# Side-chain swaps in a minibinder against an Actinomadura oxidoreductase

The target was an NAD(P)H-dependent oxidoreductase from Actinomadura.

Target sequence: MEDRWSALAQSAARREGPKVRIAIIITGAADHADRAVAEWLAGRVHARGDAEVDLLDLGAACLPDRPAAHLPTPPAVRDLTPWLGAANGFLLVLPGTPPDQVRRAVSWCGDCWRAKPVGLIWYGVVPDAEGEVCALEVRSLLDSVGAVTIGEAVRFADSDRSGQADLMLAELVSRAREVPDTPCTAETPLE

Starting binder sequence: SMTLKEEVRDFMENEPNLGAVLWYYVVKEYAKRKGISVEEASELMTDEIFEDEAVKLLEEFEAA

All structures and outcomes described here are computed predictions, and none was verified by measurement.

## The third helix and position 8

For trial 1, E39F, the model reported unaltered binding to the target. Neither the glutamate nor the phenylalanine held a steady contact from this place on the binder's third helix. The pose shifted, but the ring found no lasting partner, and the starting design remained the parent.

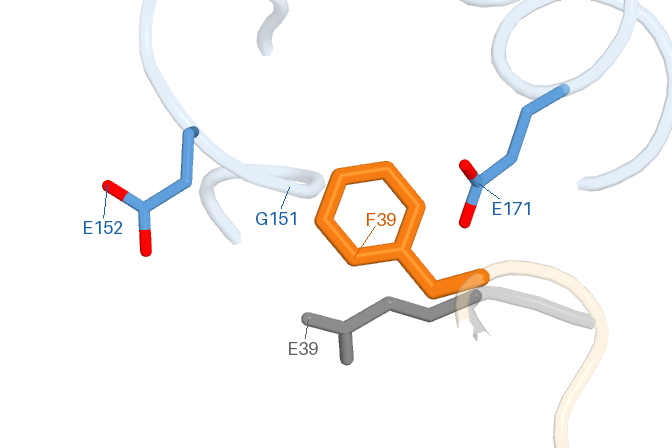
E39F is shown near target G151, E152 and E171, with the old side chain gray, the new one orange and target residues blue. Dashes in these pictures mark polar contacts in a single prediction; the text follows the consensus of the predictions, so the two can differ.

In trial 2, the V8L variant was probably as good a binder as the parent. Leucine, like valine, packed from the first helix against target W5. Binder Y25 gained packing on target R15 and binder V55 on W5, while binder E7 lost its salt bridge to target R4 and its hold on W5. These changes may have cancelled, and the swap was not kept.

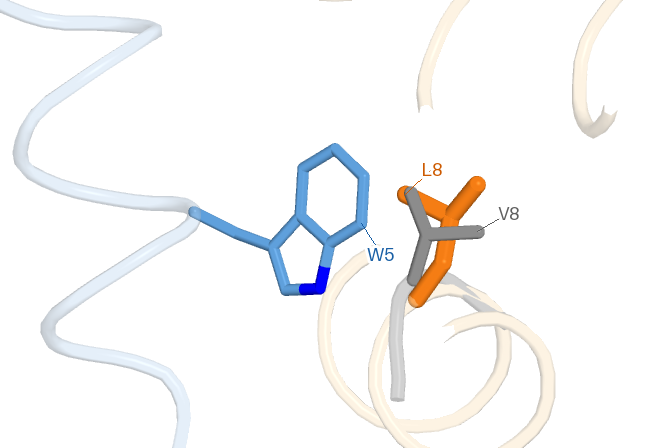
V8L is shown beside target W5.

With V8E in trial 3, the complex was predicted to be about as stable as before. Glutamate also packed on target W5, presumably through its methylene groups. In a shifted pose, binder V55 again reached W5 and binder E7 again lost its contacts. This parent thus seemed indifferent among the side chains tried at position 8, and valine stayed.

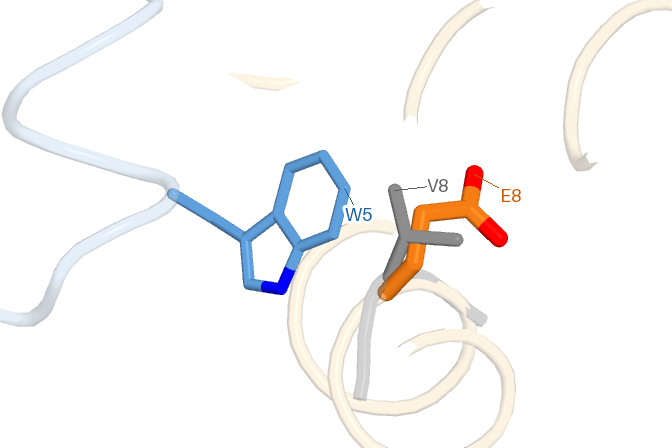
V8E is shown beside target W5.

## The second helix

Adding W23F in trial 4 made no appreciable difference to predicted binding. The pose moved, but neither aromatic residue touched the target steadily, so the smaller ring had little to gain or lose. The parent stood.

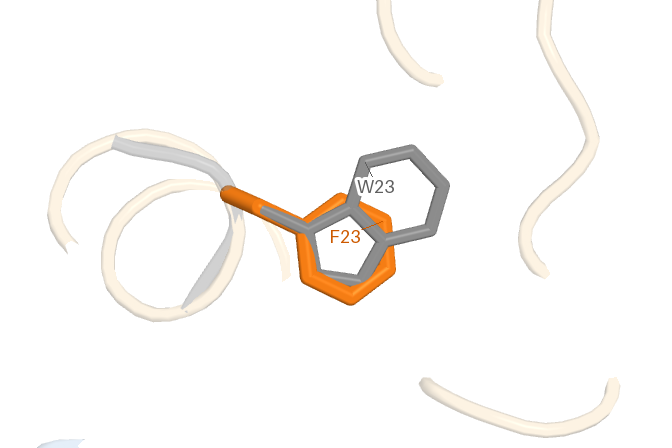
W23F is shown with no target residue near enough to draw.

Y24F, in trial 5, seemed to leave affinity where it was in the model. Tyrosine had packed on target R48, whereas phenylalanine, lacking the hydroxyl, lay against R44, A47, R48 and D166. Binder K28 also gained a hydrogen bond to the backbone of target R48, and binder E43 met target L167. The wider contact brought no evident benefit, and the swap was set aside.

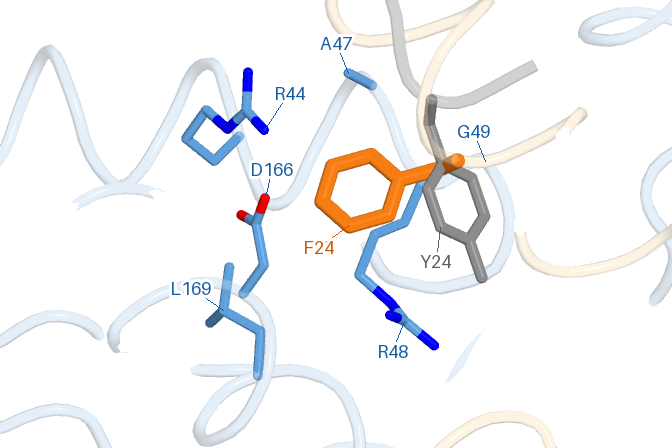
Y24F is shown among target R44, A47, R48, G49, D166 and L169.

Computed affinity after W23M, in trial 6, was maintained. Where tryptophan had made no steady contact, the flexible methionine just grazed target L167 in a shifted pose. As with phenylalanine, the position appeared peripheral, and the parent was retained.

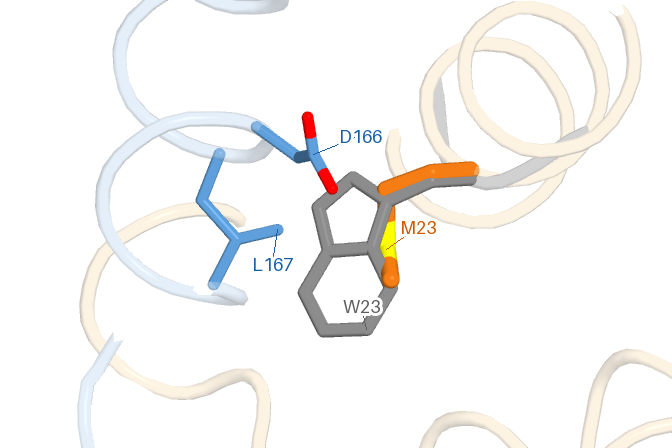
W23M is shown near target D166 and L167.

For trial 7, which combined V21K and Y24N, the model again gave essentially unchanged binding. Valine had packed on target A9, and lysine only brushed A9, A13 and E52. Asparagine gave up the tyrosine's packing on target R48 and lightly touched K19 and H46. The pose shifted, and the pair was not adopted. The loss of that packing at no net cost suggested that it was not essential.

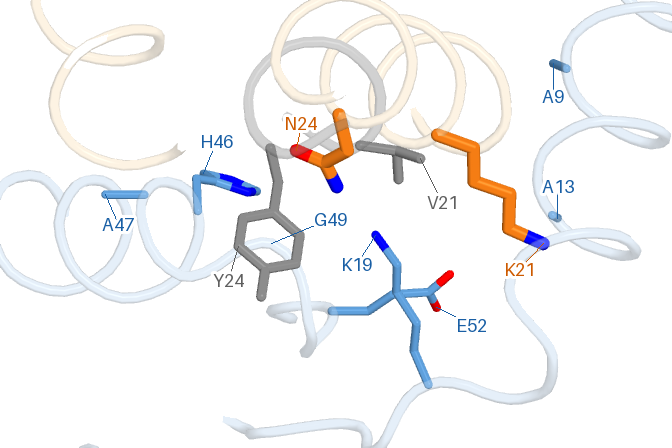
V21K and Y24N are shown with target A9, A13, K19, H46, A47, G49 and E52.

## The first helix and the edges of the interface

In trial 8, the variant carrying E7L and F11L was probably a weaker binder than the parent. Binder E7 had formed a salt bridge with target R4 and had both hydrogen-bonded to and packed on W5, while binder F11 had covered target W5 and S6. Leucine can supply neither a charge nor a flat aromatic face, but the variant could not be placed reliably, so its contacts were unknown. The position 8 variants had lost the E7 contacts without net harm, which cast some suspicion on F11L, although neither swap was tested alone. Both were discarded.

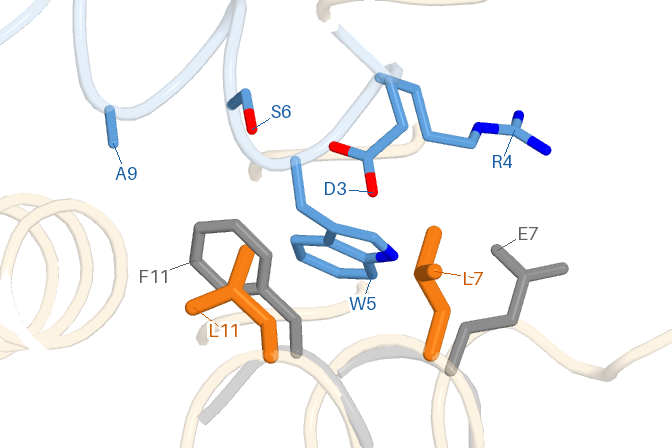
E7L and F11L are laid onto the parent's pose near target D3, R4, W5, S6 and A9.

With Y24L in trial 9, the complex was expected to remain about as stable. Leucine lost the packing on target R48 and made no steady contact in its place. Broader contact had not helped at position 24, and now its absence did not hurt, so this patch probably contributed little. Tyrosine stayed.

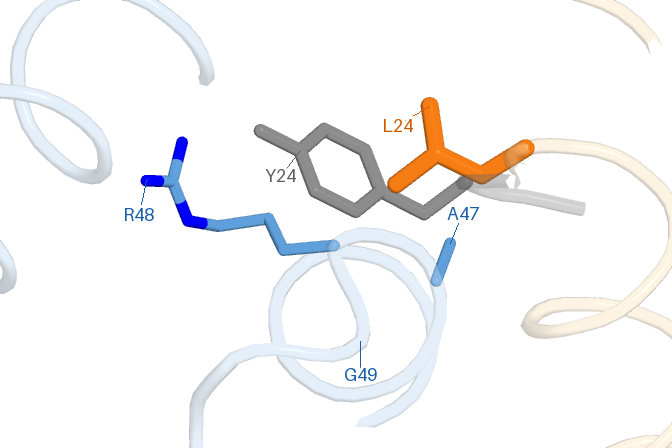
Y24L is shown near target A47, R48 and G49.

Adding S42A in trial 10 left modelled binding much the same. Alanine generally suits a helix better than serine, but neither engaged the target steadily from the third helix. The pose shifted, and the parent was kept.

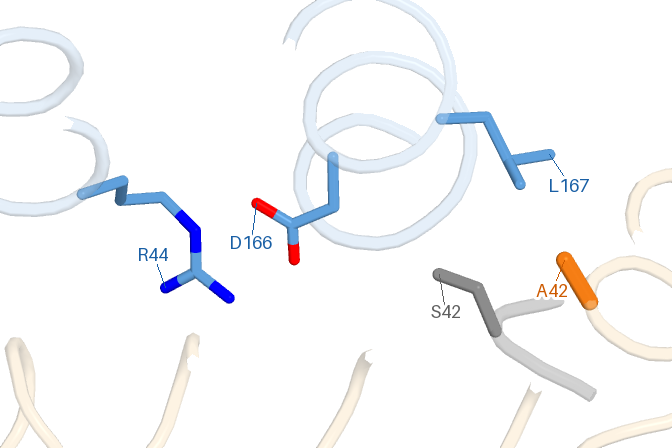
S42A is shown near target R44, D166 and L167.

E39K, in trial 11, appeared to leave predicted affinity at the parent's level. The charge was reversed at a position that still had no steady target contact. The pose shifted and brought binder E7 near the like-charged target E2, at no evident net cost. This swap was also dropped.

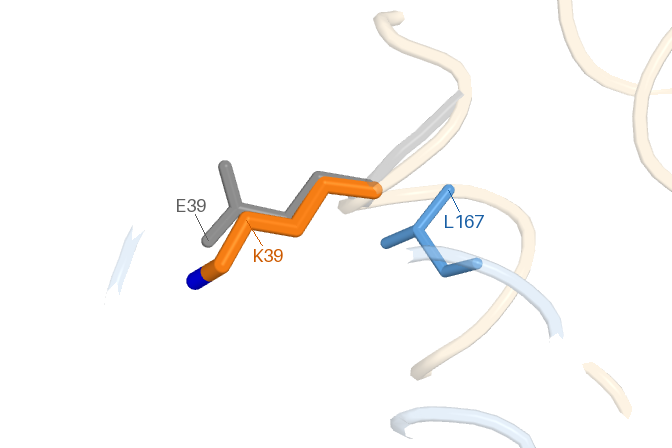
E39K is shown near target L167.

## The faces of the first and second helices

Following A20I and V21H together in trial 12, predicted affinity increased relative to the parent. Position 20 had no steady contact before or after. At position 21, valine's packing on target A9 gave way to histidine packing on A13 and E16, with a hydrogen bond to E16. An imidazole ring can both lie against a surface and donate a hydrogen bond to a carboxylate, which valine cannot do.

In the shifted pose, binder F11 reached target A9 and binder Y25 packed on R15, while binder K28 lost its salt bridge to target E16. Histidine made the visible new contacts, but the benefit could be assigned only to the pair. This variant became the parent.

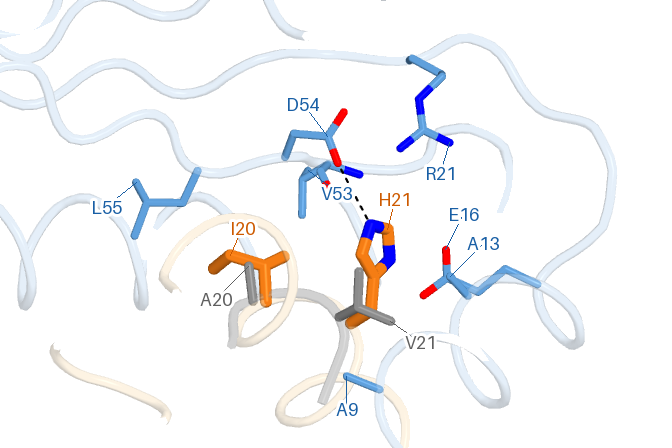
A20I and V21H are shown with target A9, A13, E16, R21, V53, D54 and L55.

For F11P in trial 13, the model reported severely impaired binding. Phenylalanine had packed on target W5, S6 and A9, and the proline variant yielded no trustworthy pose. Proline removes the aromatic ring and also lacks the amide hydrogen that a helix needs, so both packing and backbone geometry may have suffered. F11 was retained.

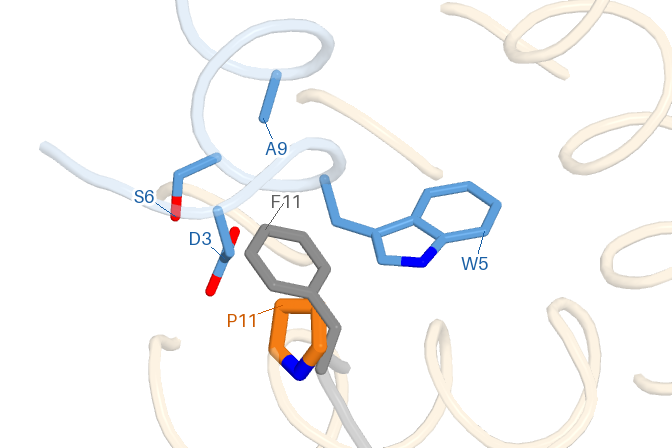
F11P is laid onto the parent's pose near target D3, W5, S6 and A9.

In trial 14, V8L gave what was probably a far stronger binder than the parent. Leucine still packed on target W5, and the contact changes lay elsewhere. Binder L4 gained a backbone hydrogen bond to W5, binder P16 packed on target R35, and binder N17 on target D54. Binder E7 let go of W5, and binder L18 of target S6.

The same swap had been neutral in trial 2, so its value depended on I20, H21 or both. The longer side chain may have settled the binder into a position that those residues made favorable. This variant became the parent.

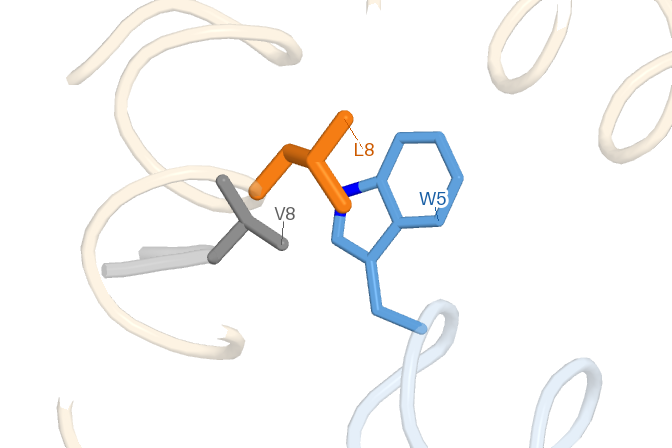
V8L is shown against target W5.

With E39F in trial 15, the complex was predicted to be much less stable. Glutamate had only skimmed target A47, and phenylalanine only skimmed target L55, but the pose shifted. The backbones of binder M12 and E13 lost their hydrogen bonds to target R35, and binder P16 lost its packing there. Binder Y24 reached target W83, while binder K28 approached the like-charged target R21.

Losing the grip on R35 was a plausible cause, and would explain why the swap had been harmless in trial 1, when the parent had no such grip. The faint contacts at position 39 did not themselves explain the shift. The swap was rejected.

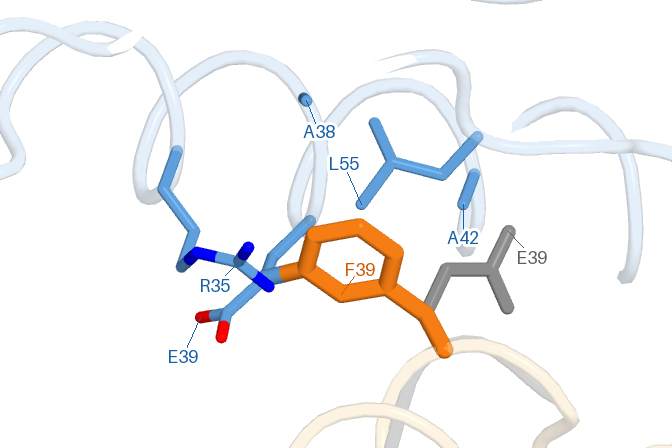
E39F is shown near target R35, A38, E39, A42 and L55.

## The complex as a whole

The best design was that of trial 14, which carried V8L, A20I and V21H and was predicted to bind far better than the start, with a confidently modelled interface.

Final binder sequence: SMTLKEELRDFMENEPNLGIHLWYYVVKEYAKRKGISVEEASELMTDEIFEDEAVKLLEEFEAA

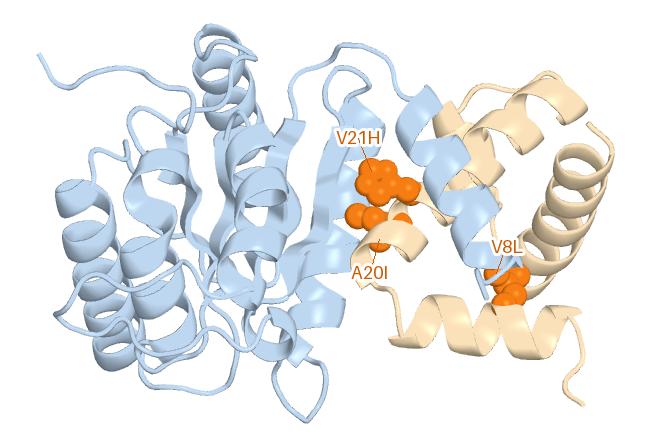
The final complex is shown with the target pale blue, the binder pale orange and the side chains that differ from the start as orange spheres.

The predictions favored a hydrophobic surround for target W5, supplied by binder L8, F11, L22, A54, V55 and L58. Along the same target helix, binder L18, F61 and Y25 added packing, Y25 hydrogen-bonded to R15, and binder E62 paired with R4.

They also favored a second area of contact around target V53 to L55. In the final design, the branched, nonpolar binder I20 packed on this strand, while the polar N17 and H21 hydrogen-bonded to D54 and to the strand's backbone, with H21 also bonding to target E16. Nearby, binder K28 paired with target E52, and binder P16 and the backbones of M12 and E13 held target R35.

The changes to avoid were proline at binder position 11, leucines at 7 and 11 together, and phenylalanine at 39 once the R35 contacts had formed. Positions 23, 24 and 42 tolerated the swaps tried, but only the starting design was tested there, and positions 8 and 39 showed that a swap neutral in one parent could matter greatly in another.